The target was a DUF3990 domain-containing protein from Prevotellaceae, possibly just one domain of it.

Target sequence: MEIFYHGTSVLFKKFDIAHALEGDGKAKFGFGTYVTESYTSAAHYAYNKKRPENKDYYVYTLEIPDMTEDNYLFSCRPVHPSIIGRTEKVLGEQIPAEATTVGKYFRKYVGNRLTGKEGTVKKLIGSADLDSEKAAAKFFSEIGLEYFAWPQAQTNPDGLTNRVVLNIDKIRIVRIDKVELDPKKFQLVEGSPKEIPFDSF

Starting binder sequence: MEVILTLPATGSLFIFSQKEDEKGNLVLIVKHIFNGVTVEAEFTKEDDDEILKNADLSNKKSITKLVKDVLDLFEGEVYEGEIEYKD

Folding the sequences together gives this model.
Amino acid sequence: MEIFYHGTSVLFKKFDIAHALEGDGKAKFGFGTYVTESYTSAAHYAYNKKRPENKDYYVYTLEIPDMTEDNYLFSCRPVHPSIIGRTEKVLGEQIPAEATTVGKYFRKYVGNRLTGKEGTVKKLIGSADLDSEKAAAKFFSEIGLEYFAWPQAQTNPDGLTNRVVLNIDKIRIVRIDKVELDPKKFQLVEGSPKEIPFDSF
Amino acid sequence: MEVILTLPATGSLFIFSQKEDEKGNLVLIVKHIFNGVTVEAEFTKEDDDEILKNADLSNKKSITKLVKDVLDLFEGEVYEGEIEYKD
């Protein structure tokens, strides 16, 4: 089990597919629940999604299944051969080498193929198509993937990561913190974070 | 003209160029080179991609926006890249 964080302005006891794009809305790295290895990044994400009517920000501390060598796609790394093989077997077709160069292209290719869109090179580079991203997430979850992953900072690809969690039923909420950021410094204020007992709401 | 964006952290290279079609409309050509493989696509105003279809490499503000938007589409975080211009 690994510890990851989720920042949001919404208080809940269980992750739900209805919350999959809450606050994020773009599916840029895939469809699912977005989590980060960095507590501070989760807090900033919650703050940046602030609406005028929302006064509270929360960081969820999560336990999630271990990443293995072949249970994830990494956005900017080649696709593991085991995943390529499993995908080709289920689709019943050979996937072009161009689509396997990075996990992002592989995710987009498979999603487009599943929704009847052309799996052209043009569709790999362009913006996300939400219906295709939903299809890809379902497909990869069904063949045993847990995550789509990418580095938190482009300049440190071996550092902290972010992930899309494909199997939200495997998320265990360990702790919920109410957080308050100094809007000028993007730092936690004194007296923050403050734990919210799980049975208090 | 070519605009070359090098992403040192991931080892990716993007090459942007432009041509005119038979009607005089701009066509953006995007090459992504990584790990010995080239992925290449063309974008026109008829495409669904609002970012790529409206790019204009004769305009420095448009180039800055294109580079930022491609990095946001591909990397998704604050980025640092090297931009080179070739005629």

Every structure and outcome below was predicted by a model, and none was tested experimentally.

The F43E, D47E, D49R variant was predicted to engage the target about as strongly as the starting binder. Strand residue F43 had rested against target K122 and I125, D47 had formed a salt bridge with K122, and helix residue D49 had hydrogen-bonded to S127. Of the replacements, only E47 kept a steady contact, against S127. Binder K45 and D48 picked up hydrogen bonds to the S127 backbone, which may have offset the losses. The starting binder remained the running best.

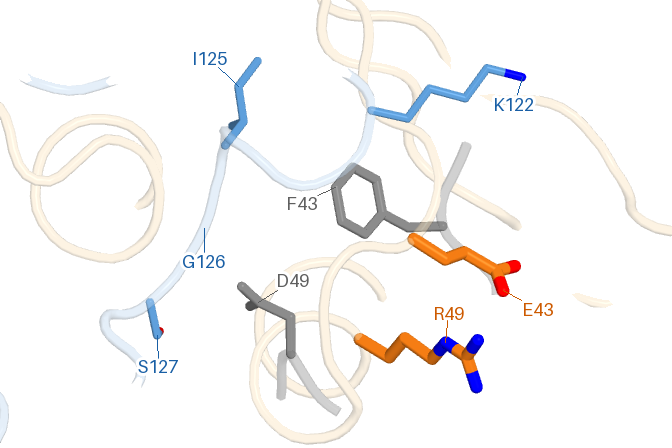
F43E and D49R near target K122, I125, G126 and S127, with old side chains in gray, new ones in orange and target residues in blue. Dashes in these pictures mark polar contacts in a single prediction; the text follows the consensus of the predictions, so the two can differ.

G76N was classed as reducing predicted affinity and was dropped. The binder's loop glycine had only grazed target K28 and F29, yet with asparagine the model could not place the binder reliably. Glycine allows unusual backbone angles and takes up little room, and either property may have mattered here.

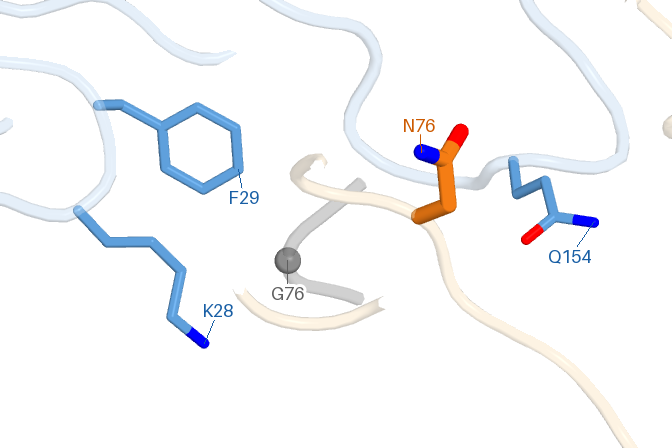
G76N, laid onto the earlier pose, near target K28, F29 and Q154.

With F43D, affinity was expected to decrease, and the replacement was not kept. The ring that had covered target K122 and I125 became a short, charged side chain, and no dependable pose emerged. Losing the ring was probably not the whole explanation, since glutamate had been tolerated here alongside two other replacements.

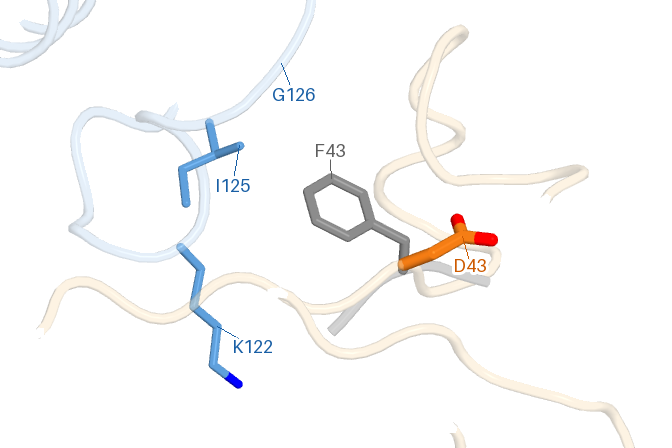
F43D near target K122, I125 and G126.

Predicted binding after A9D, V39I and E75D was about the same, so the running best stood. On the binder's strand, I39 still met target Y105 and I125 and exchanged E98 for V121, a plausible fit for a slightly larger hydrophobic group. Loop residue 9 gave up target T155 and P157 for a glancing contact with Q154, while the shorter acid at helix position 75 lost Q154.

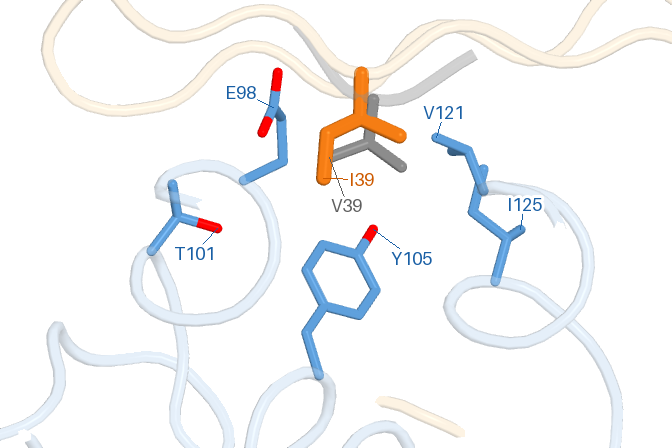
V39I among target E98, T101, Y105, V121 and I125.

For F74L, the predicted binding call was essentially unchanged, and phenylalanine stayed. The helix residue had lain against target K104 and Y105. Leucine sat against S127 instead and made a backbone hydrogen bond to K104, while binder L73 lost its own. Binder E75 also gained a salt bridge to K104, so the helix seemed able to redistribute its contacts.

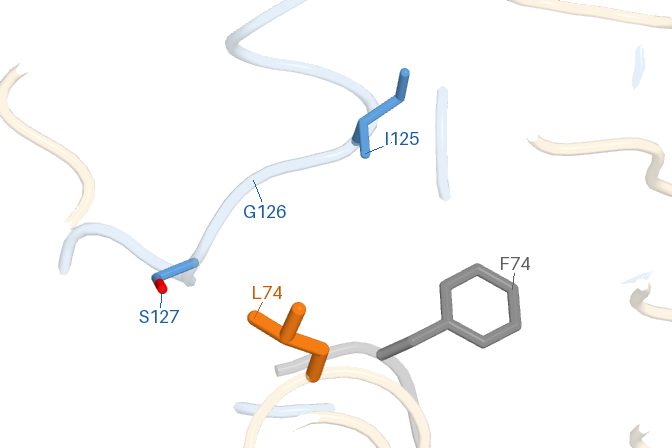
F74L near target I125, G126 and S127, with the old binder laid onto the new pose.

The modelled affinity conferred by L73A trailed that of the running best, and leucine was retained. This helix residue had contacted target S127 and hydrogen-bonded through its backbone to K104. Alanine has the same backbone but left the pose uncertain, suggesting that the leucine side chain helped seat the helix.

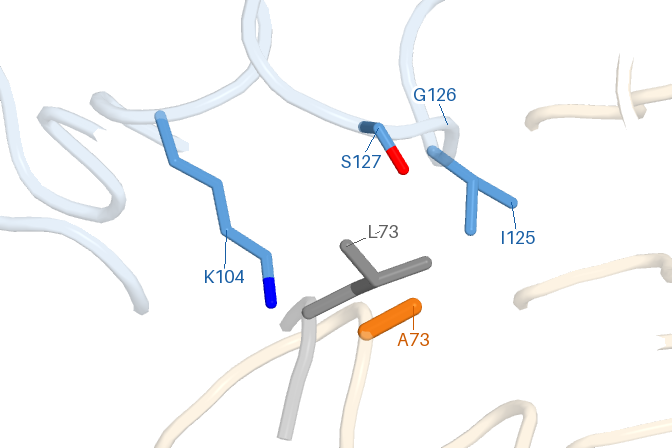
L73A near target K104, I125, G126 and S127.

The F34L, E40Q, V78E variant was predicted to engage the target more strongly and became the running best. Strand residue F34 had touched target P78, T101 and V102, whereas leucine touched only T101. Binder Q40 merely brushed target V121 and K122, and E78 made no steady contact. The pose shifted, bringing binder T10, V39 and A41 against target P157, L124 and I125, respectively, while loosening contact with K122. The smaller residue at 34 may have allowed this, but the three replacements were not separated.

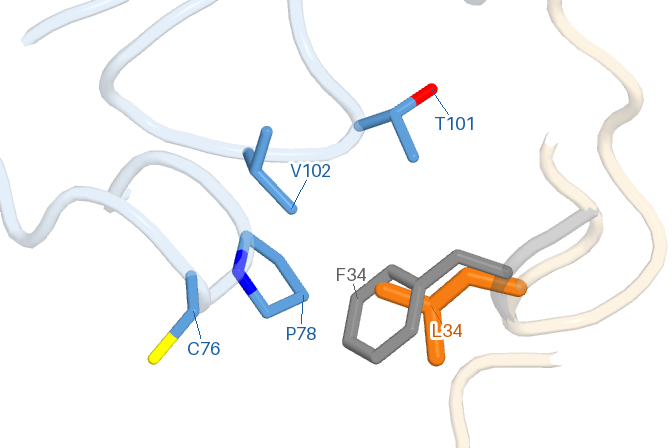
F34L near target C76, P78, T101 and V102.

Together, Q40D, L71D and E75L were classed as sharply reducing predicted affinity and were discarded. Binder Q40 had been peripheral, L71 had made a backbone hydrogen bond to target K104, and E75 had rested on target F29 and W150. The variant had no reliable pose. Putting a charge in place of a helix leucine could have disturbed the binder's own packing, though no single replacement could be blamed.

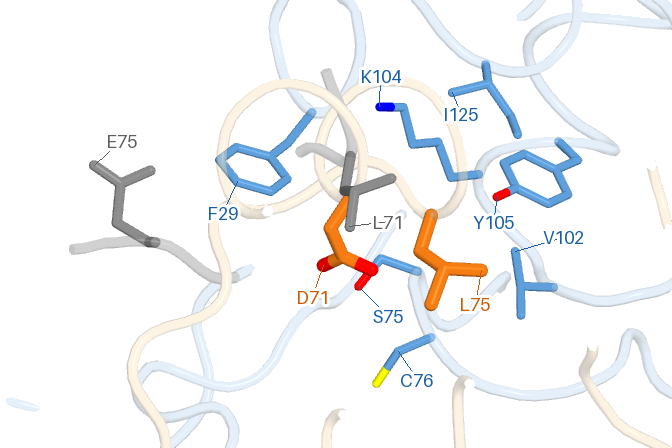
E75L and L71D, laid onto the earlier pose, near target F29, S75, C76, V102, K104, Y105 and I125.

With L5Y, A9F and E75L, affinity was expected to increase, and all three were carried forward. Strand position 5 made no steady target contact before or after, and loop residue F9 kept target P157 but lost T155. L75 left W150 and lightly touched target F29, V102, K104 and Y105, largely nonpolar surroundings that might suit leucine. The pose shifted again, with binder L34 reaching target P78, V37 reaching A97, and E42 regaining a backbone hydrogen bond to K122. Credit belonged to the set, although E75L was evidently not harmful in every combination.

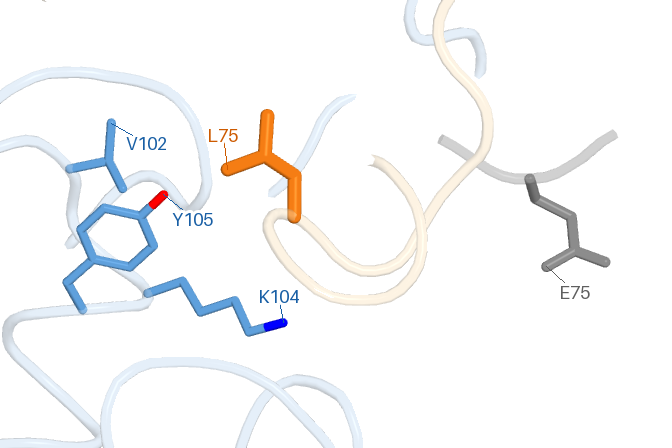
E75L near target V102, K104 and Y105, with the old binder laid onto the new pose.

Predicted binding after L34F was much weaker, so leucine stayed. The restored phenylalanine touched the same target residues, P78 and T101. Elsewhere, however, binder F43 lost target K122, and L73 lost its backbone hydrogen bond to G126. The larger ring may have kept the rest of this interface from settling, which supported a role for F34L in the earlier gain.

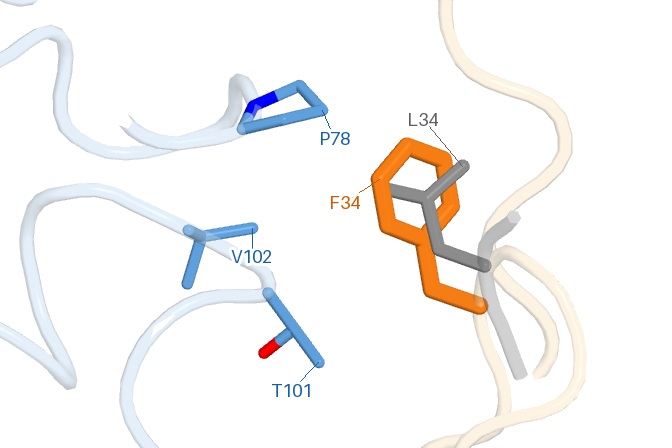
L34F near target P78, T101 and V102.

For L73F, the predicted binding call was weaker than the running best, and it was set aside. Leucine had sat against target G126, with backbone hydrogen bonds to both G126 and K104. Phenylalanine touched K28 and G126 but made neither bond, and the pose moved. With alanine also unfavorable, the position seemed to need a side chain of about leucine's size.

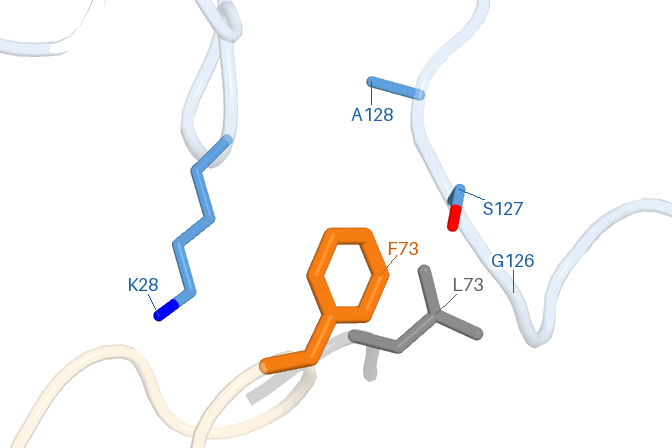
L73F near target K28, G126, S127 and A128, with the old binder laid onto the new pose.

The modelled affinity conferred by L7E, V37L and L73K fell far below that of the running best, and none was kept. Strand position 7 lost its faint contact with target C76, and L37 kept A97 while trading E98 for T101. K73 held the backbone bond to target K104 but lost G126 entirely. Given the other results at 73, lysine was a reasonable suspect, though the other two replacements may have contributed.

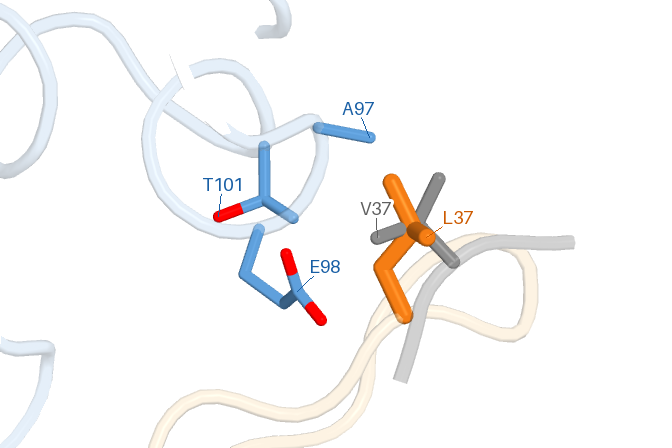
V37L near target A97, E98 and T101.

The A41W, D48Y, E80Y variant was predicted to engage the target far less strongly and was not adopted. Strand residue A41 had only skimmed target V121, whereas tryptophan spread over Y105, V121, K122 and I125 and hydrogen-bonded to the V121 backbone. Meanwhile, binder V39 lost Y105, and E42 and F43 lost K122, so the large ring may have displaced its neighbors. In the loops, Y48 still touched K122, but the salt bridge passed to binder D47, and Y80 lost target T155.

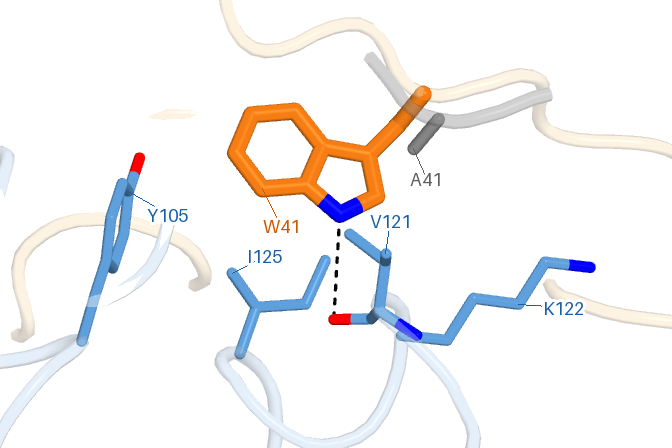
A41W among target Y105, V121, K122 and I125.

E82I was classed as enhancing predicted affinity and joined the running best. Neither residue at this strand position made steady contact with the target, but binder E78 gained a backbone hydrogen bond to target Q154, and Y79 came against P151. Isoleucine favors strands, so it may have helped indirectly by steadying the preceding loop.

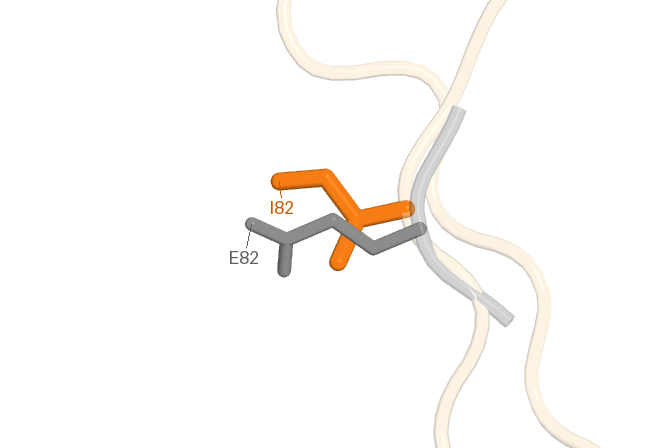
E82I, with no target residue close enough to be drawn.

With E77Q, affinity was expected to increase, and the replacement was carried forward. The loop glutamate had only skirted target F29, W150, P151 and Q154. Glutamine settled against F29 and hydrogen-bonded to the P151 backbone, probably because its amide can donate a hydrogen bond to a carbonyl, which a charged carboxylate cannot. Binder L75 also gained firmer contact with target Y105.

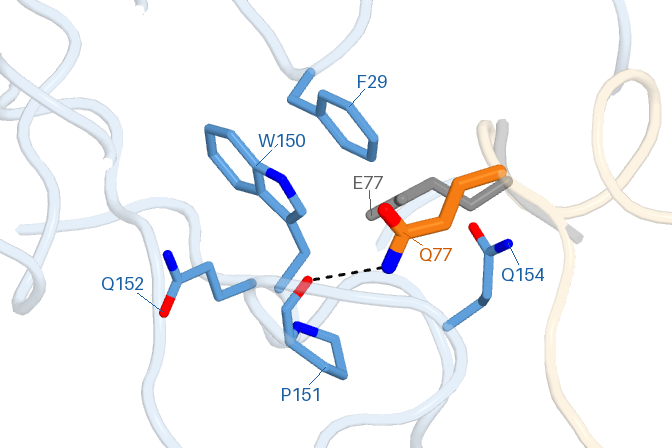
E77Q near target F29, W150, P151, Q152 and Q154.

Predicted binding after E78M, Y79W and E80D was much weaker, and the running best was retained. In this binder loop, E78 had hydrogen-bonded to target Q154, Y79 had lain against target C76 and P151, and E80 had touched T155 and paired its backbone with that of Q154. The variant could not be placed with confidence. Losing a polar group, enlarging the ring or shortening the acid could each have disrupted the fit.

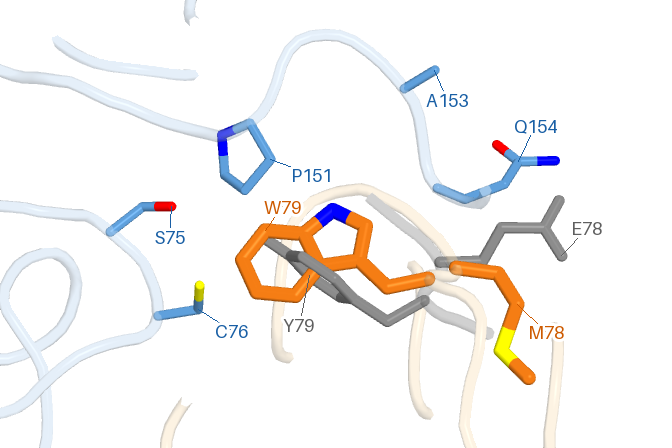
Y79W and E78M, laid onto the earlier pose, near target S75, C76, P151, A153 and Q154.

The best design overall combined L5Y, A9F, F34L, E40Q, E75L, E77Q, V78E and E82I. It had a confidently modelled interface and was predicted to bind far better than the starting binder.

Final binder sequence: MEVIYTLPFTGSLFIFSQKEDEKGNLVLIVKHILNGVTVQAEFTKEDDDEILKNADLSNKKSITKLVKDVLDLFLGQEYEGIIEYKD

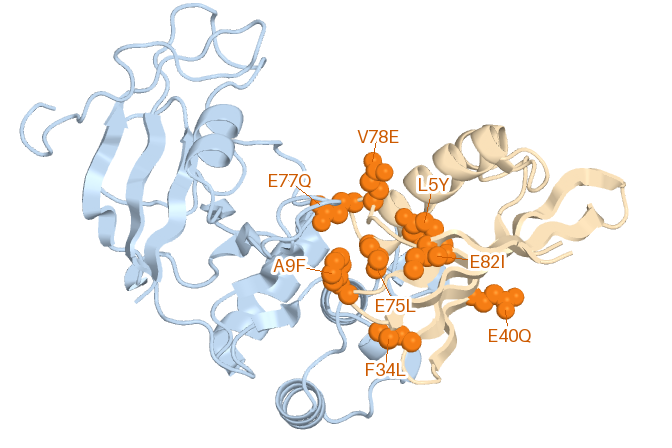
The final complex, with the target in pale blue, the binder in pale orange and side chains that differ from the start as orange spheres.

For this target, the predictions favored modestly sized hydrophobic residues on the binder's strands: L34 against target P78 and T101, V37 against A97 and E98, and V39 against E98 and Y105. Binder H32 hydrogen-bonded to Y105, while E42, F43 and D48 held target K122. In the helix, they favored leucine at 73, beside target I125 and G126, with the backbones of 73 and 74 bonding to K104 and L75 resting on Y105.

In the following loop, they favored glycine at 76 and a neutral amide at 77, facing target F29 and the P151 backbone. Binder E78, Y79 and E80 carried the contacts to target C76, P151, Q154 and T155, with strand-forming isoleucine just beyond at 82.

The predictions argued against phenylalanine at 34, aspartate at 43, a much smaller or bulkier residue at 73, and asparagine at 76. Tryptophan at 41, aspartate at 71, lysine at 73 and remodelling of 78 to 80 also warranted caution, though each appeared only as part of a combination.